Substitutions in a minibinder against a Chlamydia anti-sigma factor antagonist

The starting design was a 93-residue minibinder that rested its first and fourth helices and its N-terminal loop against a mostly helical face of an anti-sigma factor antagonist from Chlamydia. All structures and binding effects described here were predicted by computation, and none was measured in a laboratory.

Target sequence: MEWIAREYKNIFIVSLKGDMDAVTVPALEEFLTKSIAKGRVNVLLNMEKVFYMSSAGLRTLLSLAKLTQNHNGKLCICCLRDEVADIIRIAGLDKVITIRKAEQESFSDF

Starting binder sequence: SDPLTLAELIEIIEFRAELYGFSADSLSILIKAIKDFYAGREGDAVEKVKELVEKLNRPQLRILLSVAEYFVKISGSPPAYEMERIVKDKLAQ

In silico complex, binder last:
């Protein structure tokens, strides 16, 4: 798994590439946890190039959503592929994490 | 895009059920219904859904609905639609 991080206004935008599973998510979670601790508390994950997510990925997303909330910020997700959107919907995370089709649509959520 | 494997779907459902407090008994029945569906025993899966809707509270019924909706998406079979209808009817009460 790879990612590219950038800032736009008060939003930390992280574009993800690859699968989110027990092997790949620890490095991502460490990176985001440190970024949030440094004040990047408004996080937008662009998941356009994420093709699969396991339960480890789901747990990581929920943990990061709680972490941003605890720092008075927010976690949003955009650009889900259908397969990953199915996983998120079956897992019920669409009820607790804001999901948009595109990055631009997500900016008003922060 | 390939459907989720049996193991992958069970993993997601166990994650959600643990998070939202399914009883061990109700979770076991749900997992068996999923196994029946993937094995082509769709009539047996329908019967387990009928049993579950009488045991589950409303948040738990929404989990079951998510499973039924996914079965409709990947198969479109009459039993999958029946499972979806049964859960929706219970939620409408």
């Amino acid at each position: 798994m790879e990612w590219i991080a950038r800032e736009y206004k008060n939003i930390f935008i992280v574009s993800l590439k690859g699968d989110m599973d027990a092997v790949t998510v620890p490095a991502l979670e460490e990176f985001l946890t440190k970024s949030i601790a440094k004040g990047r508390v408004n996080v937008l994950l662009n998941m356009e190039k994420v093709f699969y997510m396991s339960s480890a990925g789901l747990r990581t997303l929920l943990s990061l959503a709680k972490l941003t909330q605890n720092h008075n910020g927010k976690l949003c997700i955009c650009c889900l592929r259908d397969e990953v959107a199915d996983i998120i919907r079956i897992a019920g995370l669409d009820k607790v994490i804001t999901i948009r089709k595109a990055e631009q649509e997500s900016f008003s959520d922060f | 895009s390939d459907p989720l494997t049996l193991a992958e779907l069970i993993e997601i459902i166990e994650f959600r059920a643990e998070l939202y407090g399914f009883s061990a008994d109700s979770l076991s029945i749900l997992i068996k219904a999923i196994k029946d569906f993937y094995a082509g025993r769709e009539g047996d899966a329908v019967e387990k859904v009928k049993e579950l809707v009488e045991k589950l509270n409303r948040p738990q019924l929404r989990i079951l609905l998510s499973v039924a909706e996914y079965f409709v998406k990947i198969s479109g079979s009459p039993p999958a639609y029946e499972m979806e209808r049964i859960v929706k009817d219970k939620l409408a009460q």

On binder helix 1, L9, I12, I13, F15 and L19 covered a hydrophobic patch formed by target L58, L62, I87, I90, A91 and L93. Binder E8, E11 and R16 hydrogen-bonded to target Y52, S55 and the I90 backbone, respectively. In the loop, S1 met target E83 and L4 met target I87, while Y70 and K73 on helix 4 lay against target D86. Each candidate was built from and compared with the best design at that point, called the parent.

Candidate 1 was R16M+S66W. Binder R16 had bonded to the target I90 backbone and lain against A91 and G92, while S66 on helix 4 grazed target R89 and I90. The pair was predicted to be strongly deleterious and was dropped. No reliable bound arrangement emerged. A lost hydrogen bond or crowding by tryptophan could have been responsible, but the effects could not be separated.

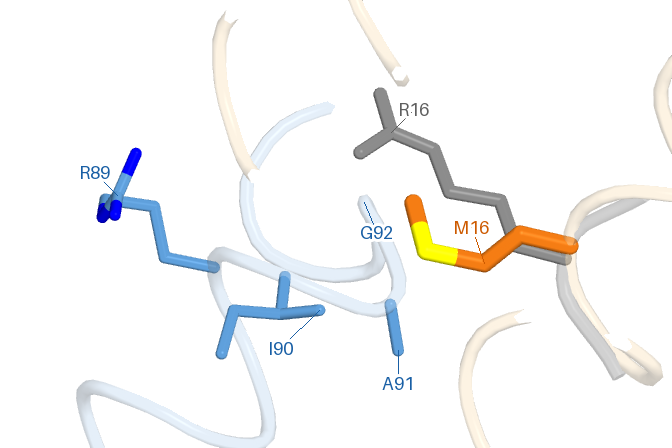
R16M overlaid on the parent's pose near target R89, I90, A91 and G92, with the old side chain gray, the new one orange and target residues blue. The close-ups each come from a single predicted structure, whose polar contacts are dashed; the description keeps to bonds found in a majority of the models.

Candidate 2, D2R, changed a loop residue with no lasting target contact. It was predicted to stabilize the complex greatly and became the parent. R2 only brushed target E83, but binder E11 gained a hydrogen bond to the backbone of target S55, and binder F15 also reached that serine. A positive charge probably suited the acidic surface around E83, although so light a contact hardly explained the size of the gain.

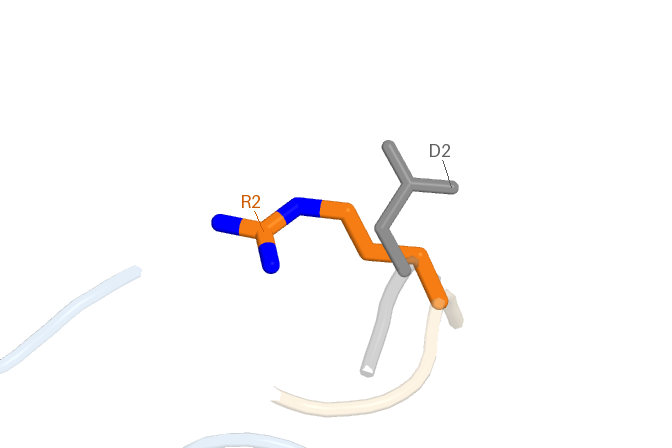
D2R, with no target residue near enough to be drawn.

Candidate 3, R16K, replaced the arginine that bonded to the target I90 backbone and touched A91. The substitution was predicted to be severely damaging, and the parent stayed. The binder could not be placed with confidence, so positive charge alone was evidently insufficient. A long side chain here may need a well-placed hydrogen bond to offset its bulk.

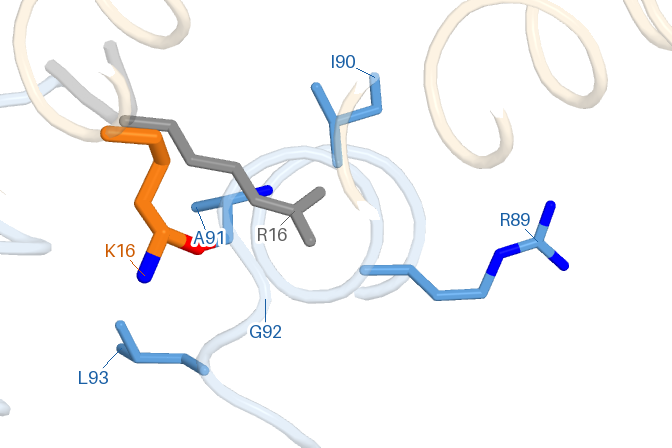
R16K beside target residues R89 through L93.

Candidate 4 combined E8M+F15L on helix 1. E8 had rested on target Y52, and F15 had spanned target S55, L58, R59, L62, A91 and L93. Together they were predicted to destabilize the complex greatly and were set aside. No dependable binding mode was found. Leucine may have covered the patch less well than the aromatic ring, but neither change was tested alone.

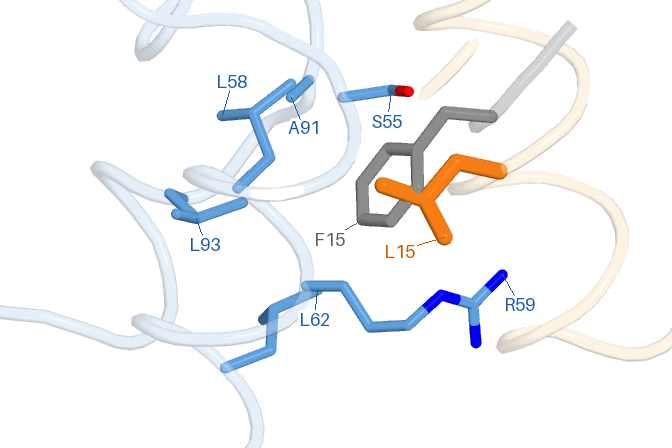
F15L among target S55, L58, R59, L62, A91 and L93.

Candidate 5, R2A, removed the loop arginine that brushed target E83. It was predicted to be strongly deleterious, so R2 remained. Alanine made no persistent contact, binder E11 lost its bond to the target S55 backbone, and F15 left target S55 and L62. This suggested that arginine contributed something itself, perhaps long-range attraction, beyond removing the original negative charge.

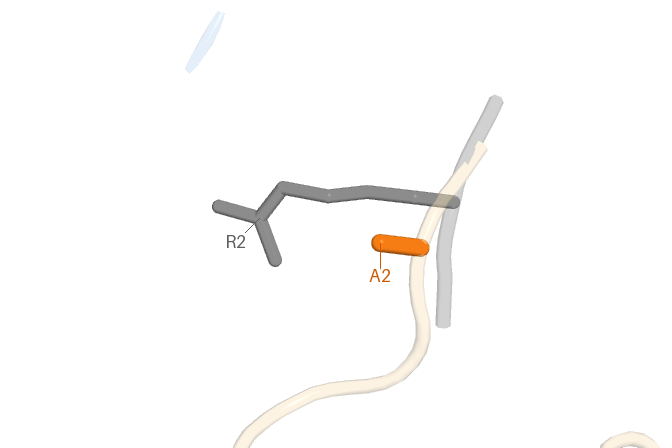
R2A, with no target residue within drawing distance.

Candidate 6, K73R, altered the helix 4 lysine that lay against target D86 and formed a salt bridge with it. The exchange was predicted to be damaging and was not kept. R73 retained the bridge but approached target R89, which lost its own salt bridge to binder E69. Binder F15 also left target L93. Repulsion between the arginines was a plausible cause.

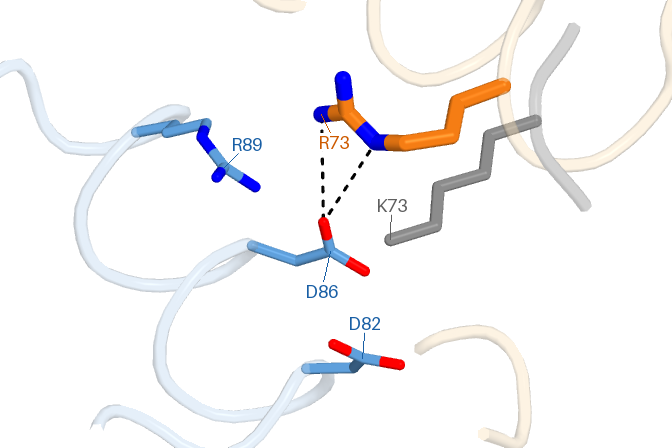
K73R near target D82, D86 and R89.

Candidate 7, E11D, shortened the helix 1 residue that touched target S55 and hydrogen-bonded to its side chain and backbone. This was predicted to be beneficial and was carried forward. D11 kept the same interactions, while binder F15 lost contact with target L93. The contacts did not explain the gain, though a shorter side chain may give up less freedom in forming the same bonds.

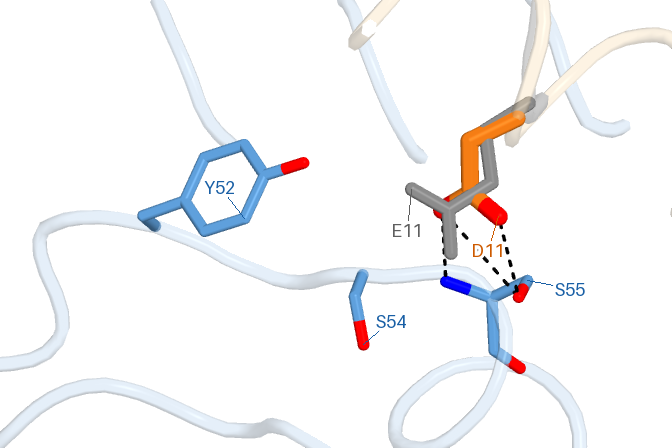
E11D beside target Y52, S54 and S55.

Candidate 8, I12L, changed a helix 1 residue nestled among target L58, I87, I90 and A91. It was predicted to destabilize the complex, and isoleucine was retained. Leucine reached only I87 and I90, and binder I13 lost target I90, although F15 regained target L93. Isoleucine, which branches nearer the backbone, seemed to fit this surface better.

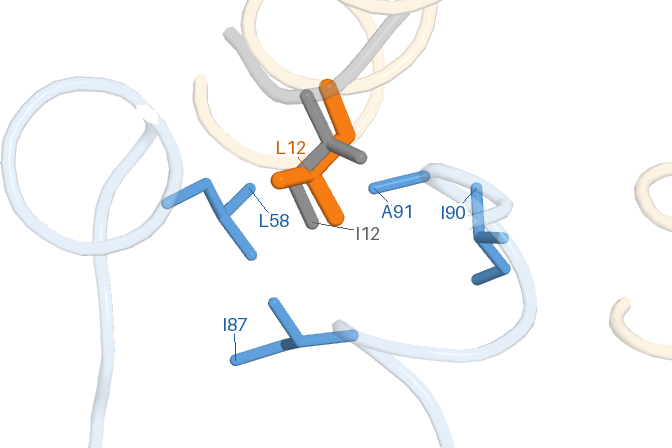
I12L among target L58, I87, I90 and A91.

Candidate 9, E18D, shortened a helix 1 glutamate that formed a salt bridge with target R59. The effect was predicted to be neutral, leaving the parent in place. D18 had no regular target contact, so the bridge apparently added little, as is common for ion pairs exposed to water.

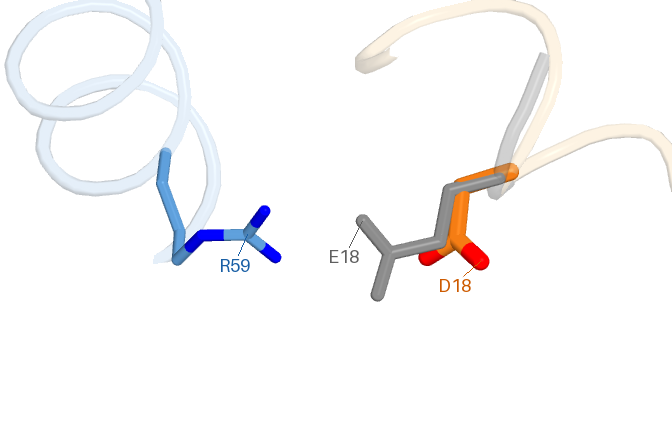
E18D with target R59.

Candidate 10 carried R62H+E69D on helix 4. Binder R62 had no stable target partner, whereas E69 formed a salt bridge with target R89. The pair was predicted to be tolerated, with no clear gain, and was not adopted. H62 remained unengaged and D69 only grazed R89, suggesting that this bridge was also dispensable.

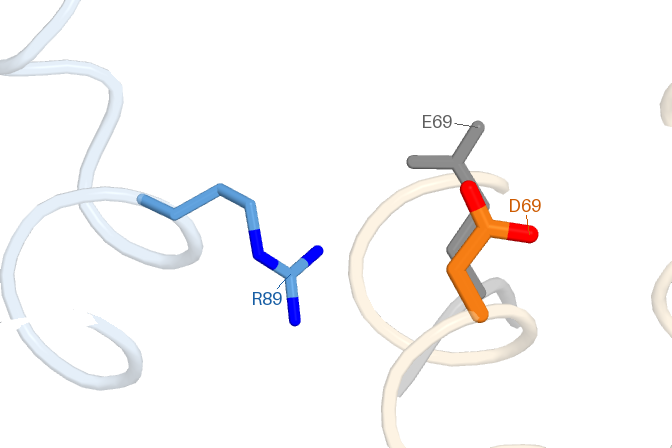
E69D with target R89.

Candidate 11, R16Y, put an aromatic ring where arginine had bonded to the target I90 backbone and touched A91. It was predicted to be severely damaging and was discarded. Tyrosine lay against I90 and A91 without the hydrogen bond. Binder S66 bonded to that backbone instead, and binder I13 lost contact with I90. Bulk without arginine's bond again appeared to fit poorly.

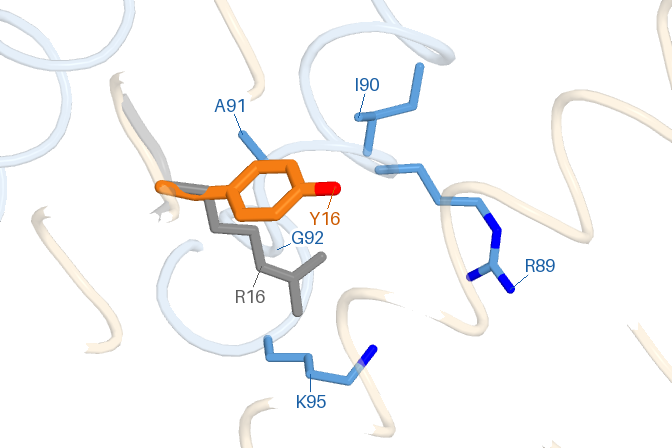
R16Y near target R89, I90, A91, G92 and K95.

Candidate 12, L4S, replaced the loop leucine resting on target I87. A large destabilization of the complex was predicted, and L4 stayed. The variant had no convincing docked position. Small, polar serine presumably could not supply the hydrophobic contact that anchored the loop.

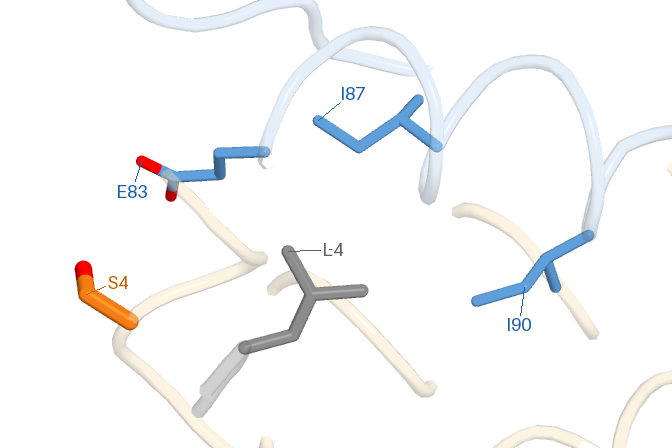
L4S overlaid on the parent's pose near target E83, I87 and I90.

Candidate 13 was R16A+R62E. Binder R16 had bonded to the target I90 backbone and touched A91, while R62 had no consistent contact. The combination was predicted to be highly advantageous and became the parent. A16 sat against target A91, and E62 lightly touched target K95. Binder Y20 now lay on target G92 and hydrogen-bonded to its backbone, while F15 exchanged target S55 and L62 for L93. Alanine may have made room for helix 1 to settle, and glutamate may have complemented K95, but neither could be credited alone.

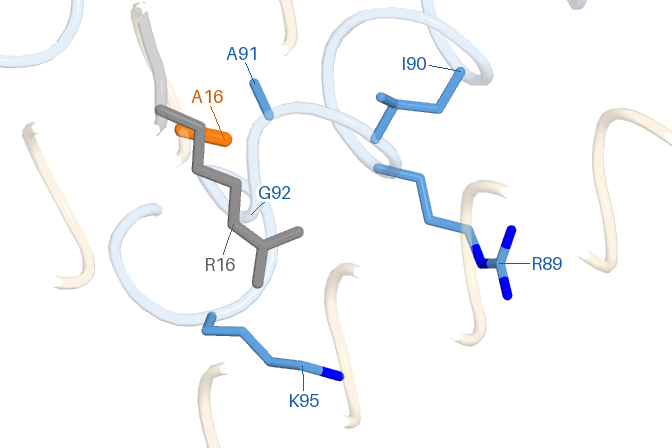
R16A near target R89, I90, A91, G92 and K95.

Candidate 14 introduced D11E+L19W on helix 1. D11 had hydrogen-bonded to target S55, and L19 had skimmed target L62, A91 and L93. The pair was predicted to be deleterious and was dropped. E11 kept the bonds, and W19 pressed against target L62, G92, L93 and V96. Undoing the earlier aspartate substitution may have caused the loss, so tryptophan's own effect remained unclear despite its broader contact.

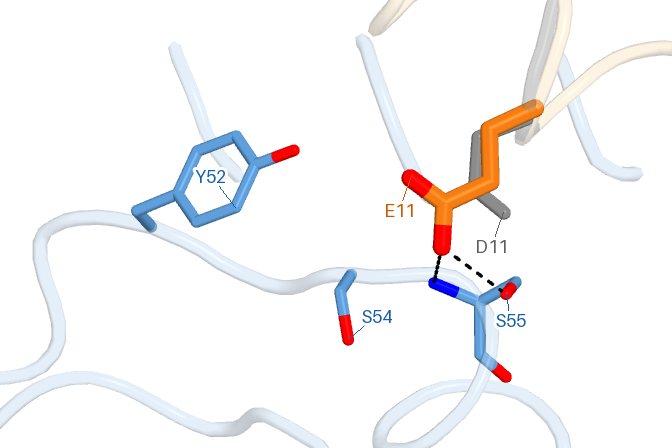
D11E beside target Y52, S54 and S55.

Candidate 15, E8Q, removed the charge from the helix 1 residue lying on target Y52. It was predicted to be neutral, and the parent was unchanged. Q8 held the same contact, and binder I12 additionally reached target S54. Charge seemed unimportant for resting against this ring.

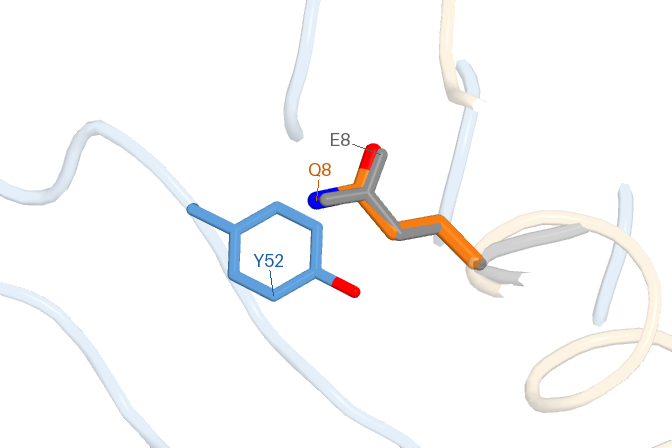
E8Q with target Y52.

Candidate 16 was F15A+K73H. F15 had covered target L58, R59, A91 and L93, and K73 had formed a salt bridge with target D86. These substitutions were predicted to destabilize the complex and were not kept. A15 touched only target S55, and H73 scarcely reached D86. Binder I12, L19 and E62 gained packing against target S54, L62 and K95, respectively, while binder S66 lost target I90. The missing ring, the missing bridge or both could have accounted for the result.

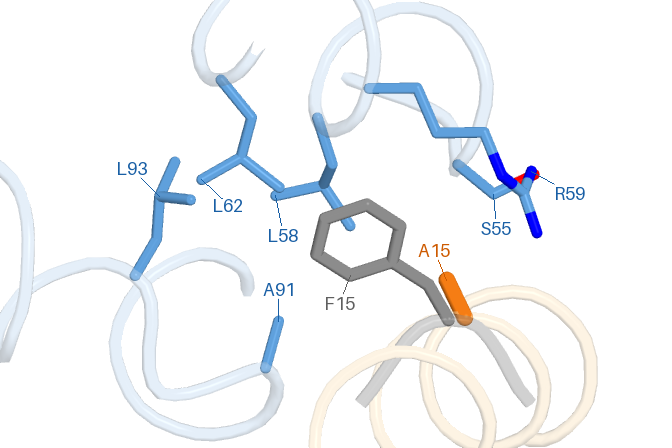
F15A among target S55, L58, R59, L62, A91 and L93.

The best design overall was candidate 13, which differed from the start by D2R+E11D+R16A+R62E. It was predicted to form a far more favorable complex than the starting design, with a confidently modelled interface.

Final binder sequence: SRPLTLAELIDIIEFAAELYGFSADSLSILIKAIKDFYAGREGDAVEKVKELVEKLNRPQLEILLSVAEYFVKISGSPPAYEMERIVKDKLAQ

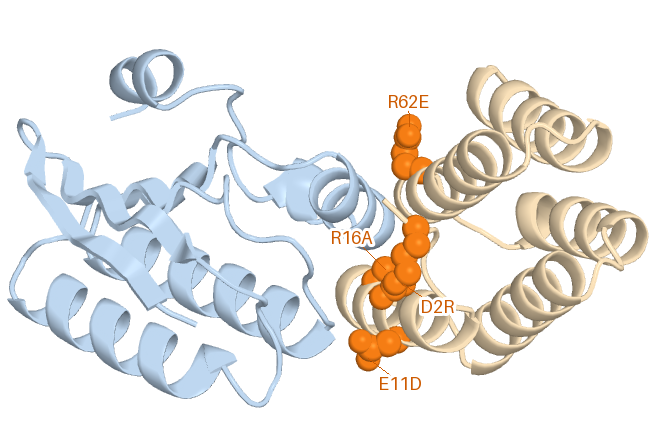
The whole final complex, with the target pale blue, the binder pale orange and side chains that differ from the start as orange spheres.

For this target, the predictions favored hydrophobic cover over L58, I87, I90, A91 and L93. On the binder, that meant leucine at 4, isoleucine at 12 and probably phenylalanine at 15, supported by L9, I13 and Y70. Around this core they favored aspartate at 11 for target S55, lysine at 73 for target D86, and arginine at 2 near target E83. Alanine at 16 with glutamate at 62 was preferred as a pair, in an arrangement that brought binder Y20 to the target G92 backbone. The charge at binder position 8 and the salt bridges from 18 and 69 appeared to matter little. The predictions argued against a small polar residue at 4, altered branching at 12, other bulky residues in place of arginine at 16, and an arginine at 73 next to target R89.